# Nanobody substitutions against bacterial 2-amino-4-hydroxy-6-hydroxymethyldihydropteridine diphosphokinase

Target sequence: MAKAFLSIGTNLGERLENLNDALSGLAASDKIKITNVSSVYETDAVGYEDQAAFLNIAVEIETDFPPVDLLDFCLALELELGRVRLFKWGPRLIDIDVLLYDDVKIDTEKLKIPHPYMKERAFVLIPLIEISPEKSNLVDNPAILEEQGVRKIKNQVNW

Starting nanobody, numbered sequentially rather than by an antibody scheme: QWQLVESGGGLVQAGGSLRLSCTASGFTLDDYVVGWYRQTAGNEREWVAFILTSGGARYADSVKGRFTISRDNAKNTVYLQMNSLKPEDTAVYYCAALYRDSDTGYSDELYWGQGTPVTVSS

Predicted complex (target, then binder):
């Protein structure tokens, strides 16, 4: 089994319930074992007046999925959980991103591991470092951790 | 240009079988996750099954053991074989093709077919 890290985010509907449903959906796969889950973090959306605040978690898993299959499974699970989007441009209820997969580096059109934007996103890095403190070595610019308004909340996931 | 077309729906007696097809035109399904969904009047679409690009399949509990999803990339088609049909399987069945390009983060492609009605009479 490989070790992988996921980022899960939501800003629509019953946000905490969406996170719980995503964790349950991951755990229901016989190819995935959830080994650690972060606290829940809340972040104000860019363009505050137009969007609700996000909730984010980081998830550590062990998996028998190869990297592309894991990406595809996460995509399919998003659609399974997130009410049917009738249009290509419709809102998503939940986002599940593959951040890291063992120590592999993949740079193809379909899949980039490590995730190409994780180092720029405090809502990814802060939860990730909570469950894997050695990942603090990924932080190129520590100022973003304080500047992006990421805060831990008291509510916890229950899956 | 880009279309998914479902076929194979119809009227069948309980206990019977149908095979639905989902064929793409204007693009190839090789790199797409394909799912089947169903919808009854006044309700949201319910997920039924999906098949990964590698051929791995997952099913909703209500259809496990009765339905089988498969893909034939040479025919650019995904099938849903529905056996031991029950009246509660009556719905309009839709296929969806999903692609994620992780290079842009959240830039997904999602295409829906127009649906094929299935009626299971008791």
């Amino acid at each position: 089994m490989a070790k992988a890290f996921l980022s899960i985010g939501t800003n629509l509907g019953e946000r905490l319930e969406n996170l719980n449903d995503a964790l349950s959906g991951l755990a229901a796969s016989d190819k995935i074992k959830i080994t650690n889950v972060s606290s829940v973090y809340e972040t104000d959306a860019v363009g505050y007046e137009d969007q609700a605040a996000f909730l984010n978690i980081a998830v550590e898993i062990e998996t028998d999925f190869p990297p592309v299959d894991l990406l595809d499974f996460c995509l399919a699970l998003e659609l399974e959980l997130g009410r049917v989007r009738l249009f290509k441009w419709g809102p998503r209820l939940i986002d599940i991103d593959v951040l890291l997969y063992d120590d592999v580096k993949i740079d193809t059109e379909k899949l980039k591991i490590p995730h190409p934007y994780m180092k720029e996103r405090a809502f990814v890095l802060i939860p990730l470092i909570e469950i894997s403190p050695e990942k603090s070595n990924l932080v190129d610019n520590p100022a973003i951790l304080e500047e992006q308004g990421v805060r831990k909340i008291k509510n916890q996931v229950n899956w | 240009q880009w279309q998914l077309v479902e076929s194979g729906g119809g009227l069948v007696q309980a206990g019977g079988s149908l095979r639905l097809s989902c064929t793409a035109s204007g693009f190839t399904l090789d790199d797409y996750v394909v799912g089947w969904y169903r919808q009854t009047a006044g309700n949201e679409r319910e997920w039924v099954a999906f098949i990964l690009t590698s051929g791995g399949a997952r099913y909703a509990d209500s259809v496990k053991g009765r339905f089988t999803i498969s893909r034939d990339n040479a025919k650019n088609t995904v099938y849903l074989q529905m056996n031991s049909l029950k009246p509660e399987d009556t719905a309009v069945y839709y296929c969806a093709a999903l692609y994620r390009d992780s290079d842009t983060g959240y830039s997904d492609e999602l295409y829906w077919g127009q649906g094929t009605p299935v009626t299971v009479s008791s």

All structures and binding outcomes here come from computed predictions, not measurements.

## p.Tyr99Trp, p.Gly105Met, p.Asp108Tyr

Q: In the binder's CDR3, Tyr99 contacts target Lys110, Gly105 grazes target Tyr117, and Asp108 forms salt bridges with target Arg85 and Arg92. Where does this variant land relative to the parent sequence, the best design so far?

A: Below it in predicted binding. Trp99 still meets target Lys110, Met105 reaches target His115, and Tyr108 lies against target Leu75, Leu79 and Arg92. Losing the salt bridges may contribute, but no substitution is isolated.

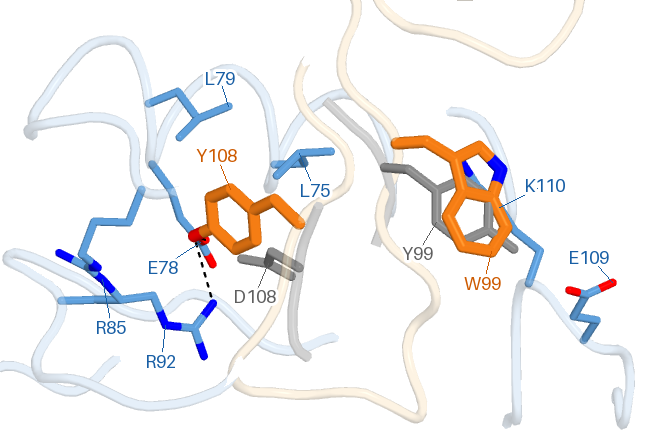
Binder p.Asp108Tyr and p.Tyr99Trp (old side chains gray, new orange), with target Arg85, Arg92 and Lys110 (blue). Dashes in these pictures mark polar contacts in a single prediction; the text counts only contacts that most of the models share.

## p.Ser102Met

Q: Ser102 in CDR3 hydrogen-bonds to the backbone of target Lys110 and Lys112 and touches target Leu111. Is the methionine variant predicted to bind better?

A: Yes, and it becomes the parent sequence. Met102 rests against target Lys110, Leu111, Lys112 and Pro116, bonding backbone to backbone with target Glu109. Its longer, nonpolar side chain probably buries enough surface to outweigh serine's hydrogen bonds.

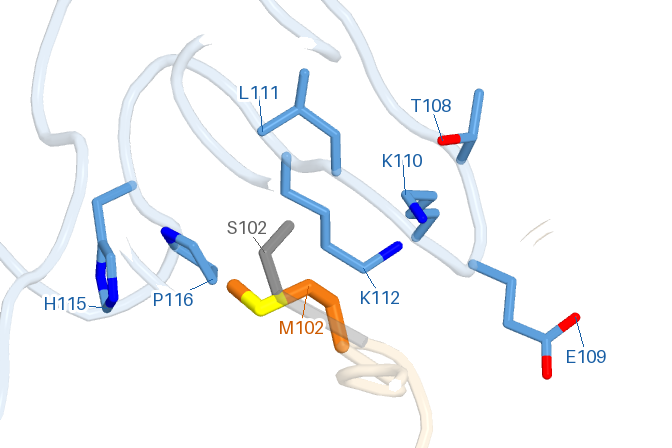
Binder p.Ser102Met with target Glu109 through Lys112 and Pro116.

## p.Leu52Phe, p.Asp101Ile

Q: Leu52 in CDR2 touches target Asp72, while Asp101 in CDR3 sits against the similarly charged target Glu109. Keep, cut, or indifferent?

A: Keep both; predicted binding improves. Phe52 spans target Phe65, Asp69, Asp72 and Phe73, while Ile101 has no stable partner. Broader aromatic packing, reduced repulsion or both could explain the gain.

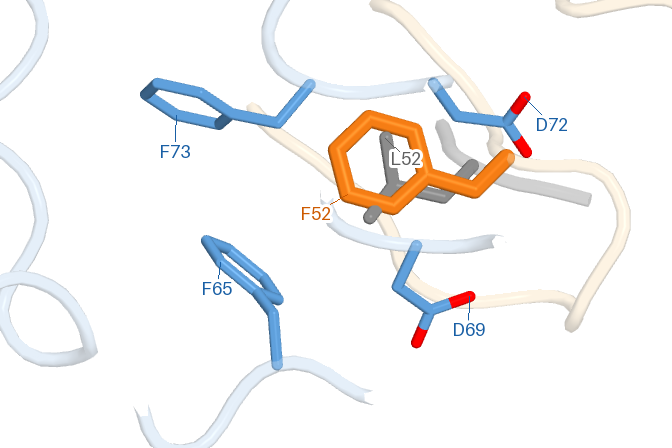
Binder p.Leu52Phe with target Phe65, Asp69, Asp72 and Phe73.

## p.Leu98Ile, p.Tyr99Arg

Q: In CDR3, Leu98 contacts target Leu75 and Leu79; Tyr99 touches target Lys110 and bonds to the backbone of target Glu109. Where does this variant land?

A: On par in the predictions, so the parent sequence stays. Ile98 retains target Leu75, Arg99 hardly engages, and binder Asp103 loses its salt bridge to target Lys112. The contacts leave this tolerance unexplained.

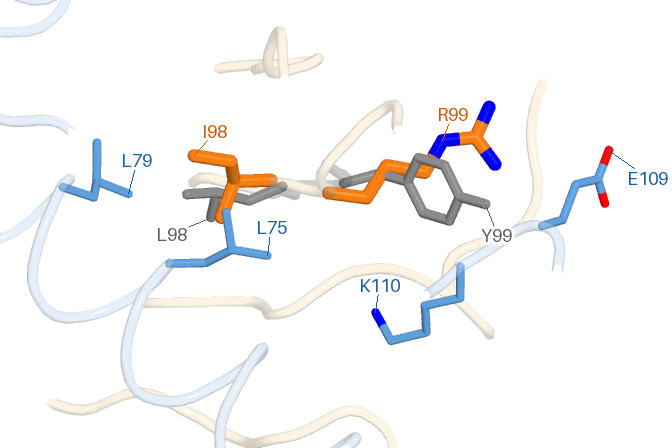
Binder p.Leu98Ile and p.Tyr99Arg with target Leu75, Leu79, Glu109 and Lys110.

## p.Asp31Glu, p.Thr53Trp

Q: The backbone of Asp31 in CDR1 hydrogen-bonds to target Lys110, and Thr53 in CDR2 bonds to target Asp72. Is this variant predicted to be the better binder?

A: No, predicted worse. Glu31 preserves its backbone bond. Trp53 meets target Val68 and Lys110 but holds target Asp72 only through its backbone. Replacing a small hydroxyl with a bulky ring may be the cost, though Glu31 cannot be excluded.

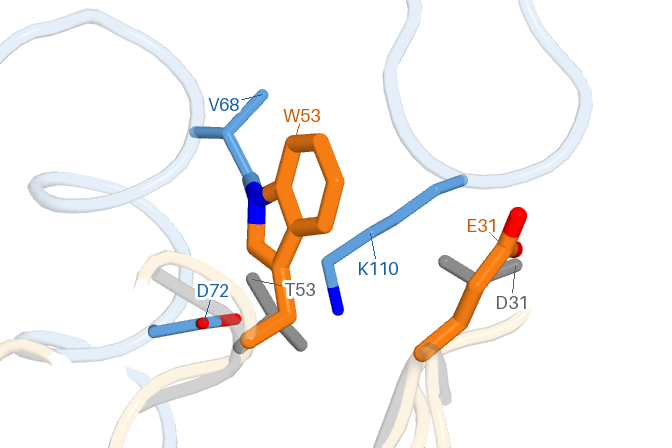
Binder p.Thr53Trp and p.Asp31Glu with target Val68, Asp72 and Lys110.

## p.Thr53Ser, p.Ile101Asp

Q: Binder Thr53 bonds to target Asp72, while binder Ile101 has no lasting contact. What is the call: keep, cut, or indifferent?

A: Keep both; modelled binding improves. Ser53 bonds to target Asp72 and now Lys110, and the restored Asp101 again touches target Glu109. Serine may place its hydroxyl more freely, although the effects are not separated. The like charge at binder position 101 appears tolerable.

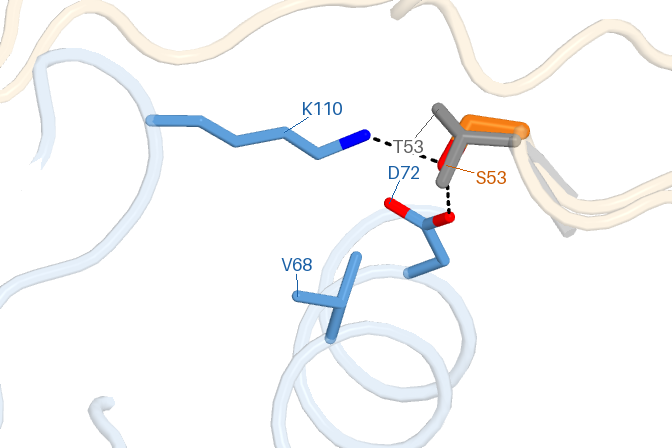
Binder p.Thr53Ser with target Val68, Asp72 and Lys110.

## p.Met102Arg, p.Leu110Val

Q: In CDR3, Met102 lies against target Lys110, Lys112 and Pro116, and Leu110 against target Leu79 and Arg85. Where does this variant fall relative to the parent sequence?

A: Below it, by prediction. Arg102 instead forms a salt bridge with target Asp97 and a hydrogen bond with target His115, while Val110 scarcely reaches target Leu79. The new polar contacts seem not to repay the packing lost at these sites.

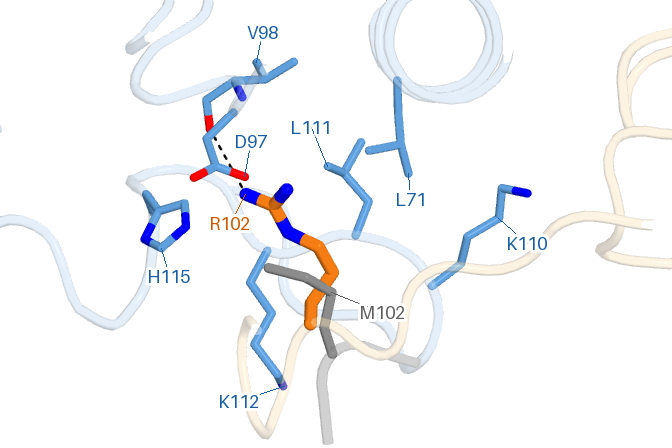
Binder p.Met102Arg with target Asp97, Lys110, Lys112 and His115.

## p.Ser54Phe, p.Tyr99Gln

Q: Ser54 in CDR2 hydrogen-bonds to target Asp69; binder Tyr99 bonds to target Glu109 and touches target Lys110. Is this variant expected to bind better?

A: No, predicted far worse. Phe54 touches target Asp69 without the hydrogen bond, and Gln99 makes little contact. An earlier variant tolerates losing Tyr99, which casts suspicion on position 54 without proving it responsible.

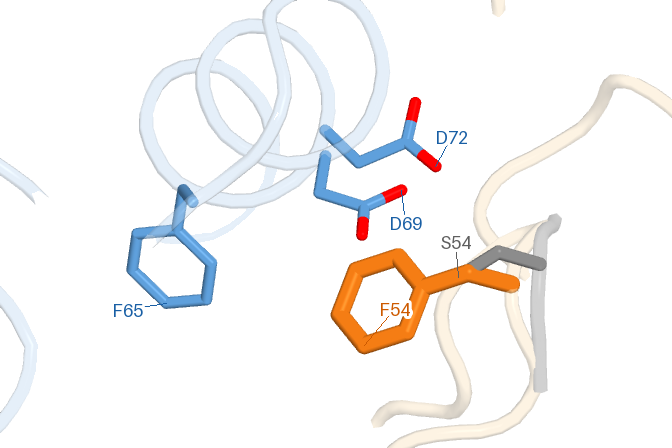
Binder p.Ser54Phe with target Phe65, Asp69 and Asp72.

## p.Phe52Asn, p.Tyr106Met, p.Tyr111Asp

Q: Binder Phe52 covers target Phe65, Asp69, Asp72 and Phe73. In CDR3, Tyr106 contacts target Arg92 and Tyr117, and Tyr111 brushes target Lys88. Keep, cut, or indifferent?

A: Cut; predicted binding worsens sharply. The variant cannot be placed reliably, so its contacts are unknown. Lost aromatic packing is one possible cause.

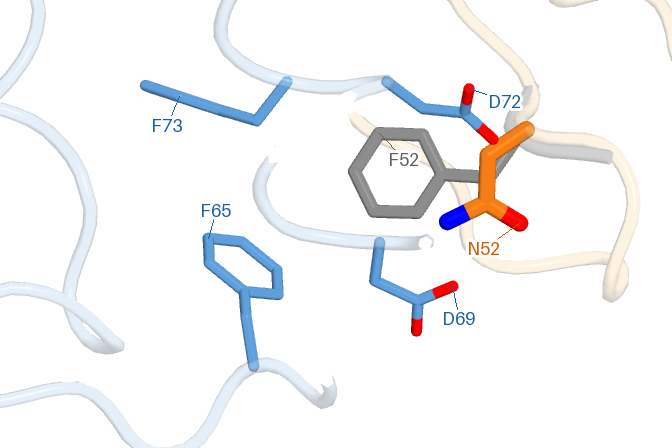
Binder p.Phe52Asn, laid onto the parent's pose, with target Phe65 and Phe73.

## p.Arg58Lys, p.Tyr106Asn, p.Asp108Tyr

Q: Arg58 in CDR2 touches target Phe73, binder Tyr106 contacts target Arg92 and Tyr117, and binder Asp108 pairs with target Arg85 and Arg92. Where does this variant land?

A: On par in computed binding, so none is carried forward. Lys58 adds a salt bridge to target Glu80, Asn106 largely disengages, and Tyr108 lies against both target arginines, hydrogen-bonding to Arg85. Gains may offset losses; Asp108's salt bridges appear replaceable in this setting.

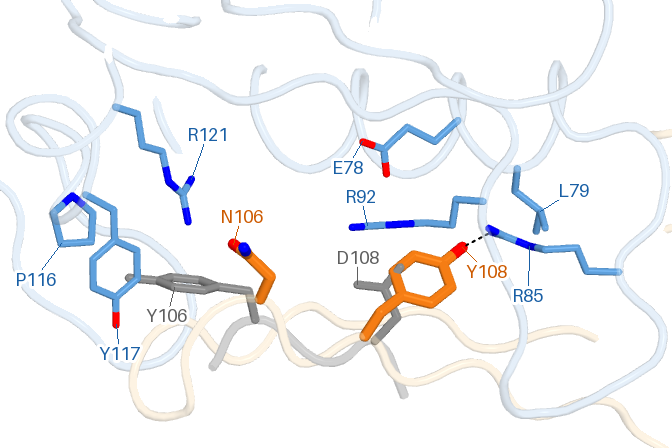
Binder p.Asp108Tyr and p.Tyr106Asn with target Arg85, Arg92 and Tyr117.

## p.Gly56Leu, p.Arg58Lys, p.Leu98Ile

Q: Gly56 in CDR2 lacks a consistent partner, binder Arg58 touches target Phe73, and binder Leu98 touches target Leu75. Is this variant predicted to bind better?

A: Yes, and all three enter the parent sequence. Leu56 reaches target Phe65 and Asp69, Lys58 pairs with target Glu80, and Ile98 shifts to target Leu79. Leu56's added packing is a plausible contributor, but it is not tested alone.

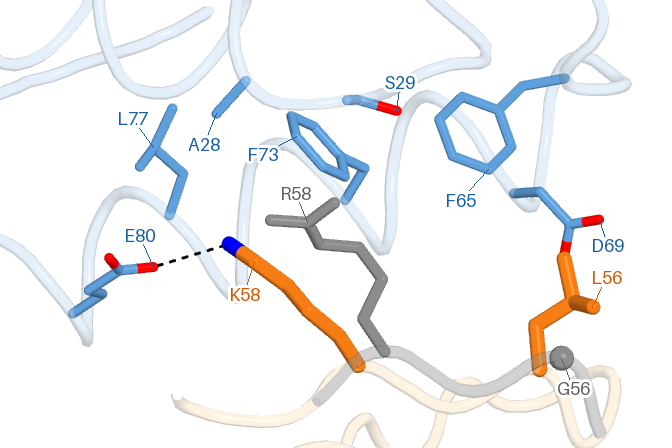
Binder p.Arg58Lys and p.Gly56Leu with target Phe65, Asp69, Phe73 and Glu80.

## p.Phe52Leu, p.Leu110Lys

Q: Binder Phe52 contacts target Asp69, Asp72 and Phe73; binder Leu110 contacts target Leu79 and Arg85. Keep, cut, or indifferent?

A: Cut; modelled binding is much worse. Leu52 loses target Asp69, and binder Lys110 leaves the old partners for target Trp89. Reduced packing, or a positive charge near target Arg85, may be responsible.

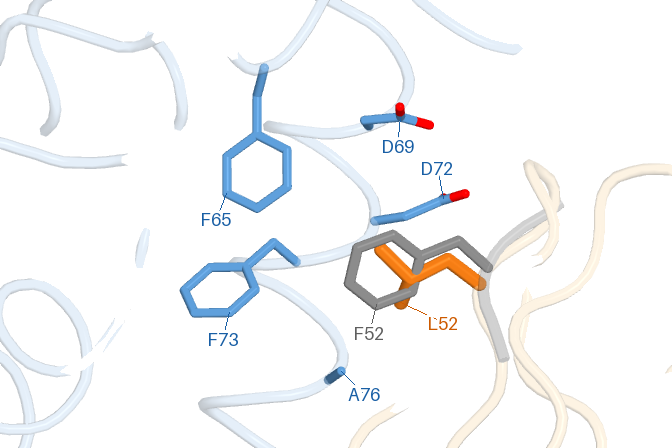
Binder p.Phe52Leu with target Asp69, Asp72 and Phe73.

## p.Val33Phe, p.Phe52Arg

Q: Val33 in CDR1 rests on target Asp72 and Leu75, and binder Phe52 on the same helix at Asp69, Asp72 and Phe73. Where does this variant land?

A: Far below the parent sequence in predicted binding, with no trustworthy arrangement to inspect. Phe33 might crowd the helix, and Arg52 might replace the ring poorly despite the nearby acids.

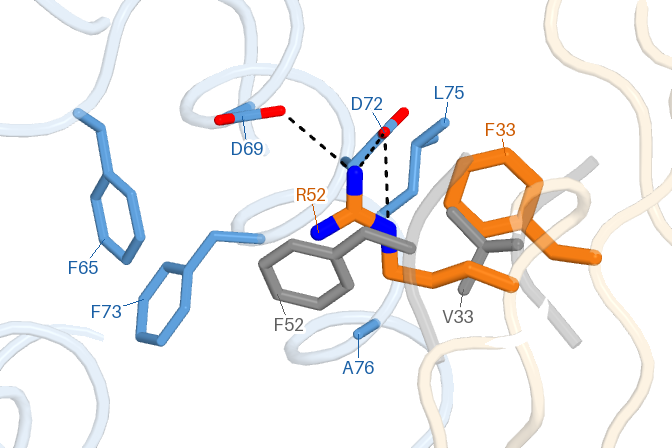
Binder p.Phe52Arg and p.Val33Phe with target Asp72, Phe73 and Leu75.

## p.Ser54Ala, p.Leu110Gly

Q: Binder Ser54 bonds to target Asp69, and binder Leu110 sits against target Leu79 and Arg85. Is this variant predicted to be the better binder?

A: No, predicted far worse, and its placement is uncertain. Alanine lacks the hydroxyl, while glycine removes packing surface and loosens the backbone; either could matter.

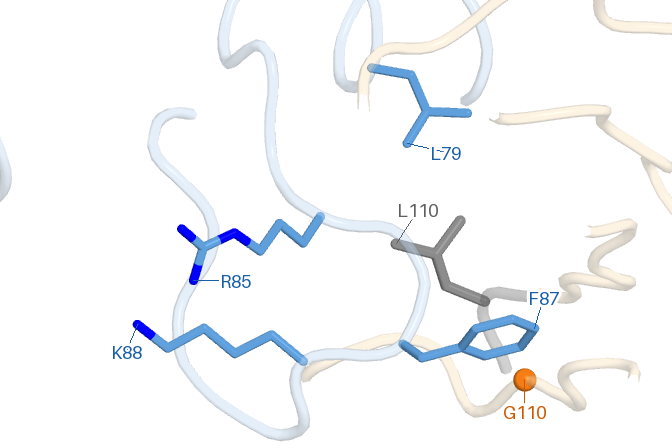
Binder p.Leu110Gly with target Leu79 and Arg85.

## p.Phe50Ile

Q: Phe50 in CDR2 covers target Ala76 and Leu79. Keep, cut, or indifferent?

A: Cut; predicted binding worsens. Ile50 touches target Ala76 and Glu80 but loses Leu79. Binder Tyr37, Trp47 and Ser53 also lose hydrogen bonds, suggesting that the ring helps seat the surrounding interface.

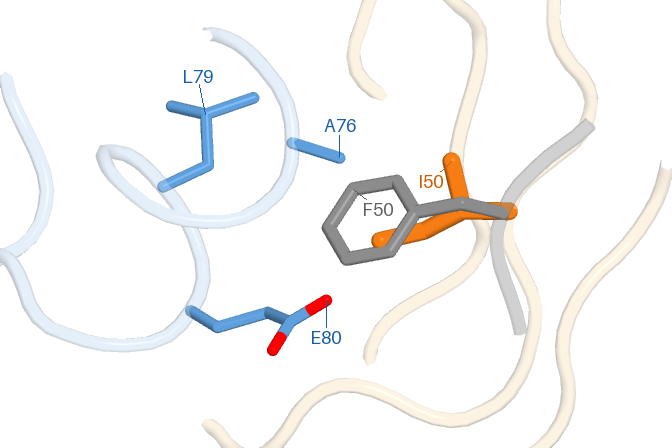
Binder p.Phe50Ile with target Ala76, Leu79 and Glu80.

## p.Phe52Arg, p.Ser53Thr, p.Arg100Glu

Q: Binder Phe52 contacts target Asp69, Asp72 and Phe73; binder Ser53 bonds to target Asp72 and Lys110; Arg100 in CDR3 forms salt bridges with target Glu78 and Asp97. Where does this variant land?

A: Far below the parent sequence, by prediction, without a dependable bound structure. Glu100 could repel the target's acids, but Arg52 also appears in another poor variant, so the cause is unresolved.

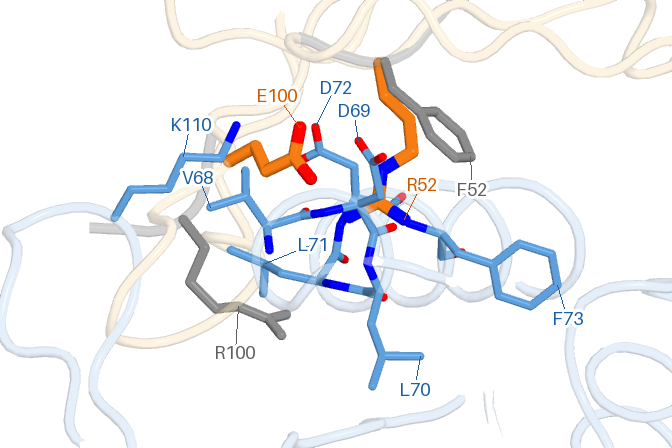
Binder p.Arg100Glu and p.Phe52Arg, laid onto the parent's pose, with target Asp69, Asp72 and Phe73.

## What this target wants

The best design carries p.Leu52Phe, p.Thr53Ser, p.Gly56Leu, p.Arg58Lys, p.Leu98Ile and p.Ser102Met. It is predicted to bind far better than the start, with a confidently modelled interface.

Final sequence: QWQLVESGGGLVQAGGSLRLSCTASGFTLDDYVVGWYRQTAGNEREWVAFIFSSGLAKYADSVKGRFTISRDNAKNTVYLQMNSLKPEDTAVYYCAAIYRDMDTGYSDELYWGQGTPVTVSS

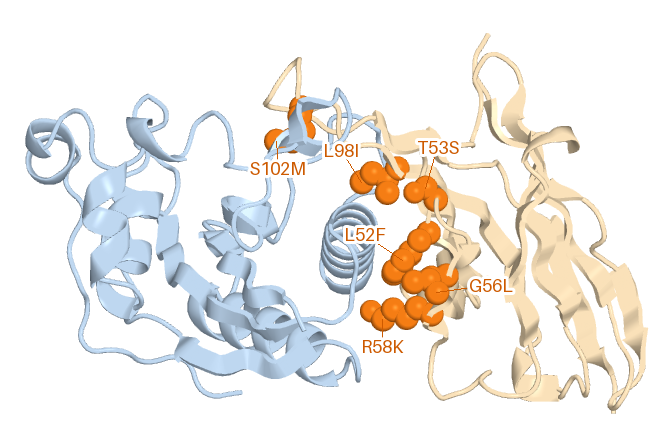
The final complex, target pale blue and binder pale orange, with side chains that differ from the start as orange spheres.

Along the target's Val68 to Glu80 helix, the predictions favor aromatic rings at binder positions 50 and 52, and small hydroxyl side chains at 53 and 54 facing target Asp72 and Asp69. They also favor nonpolar packing from binder Met102 near target Lys110 through Pro116, and from binder Leu110 against target Leu79 and Arg85. Binder Leu56, Lys58 and Ile98 are favored as a group, and the best design retains charge pairing through Arg100 and Asp108.

The predictions disfavor variants that put large rings at binder positions 33, 53 or 54, remove the rings at 50 or 52, shrink or charge 110, charge 102, or reverse the charge at 100. Only positions 50 and 102 are tested alone, so the other preferences remain inferences from combined substitutions.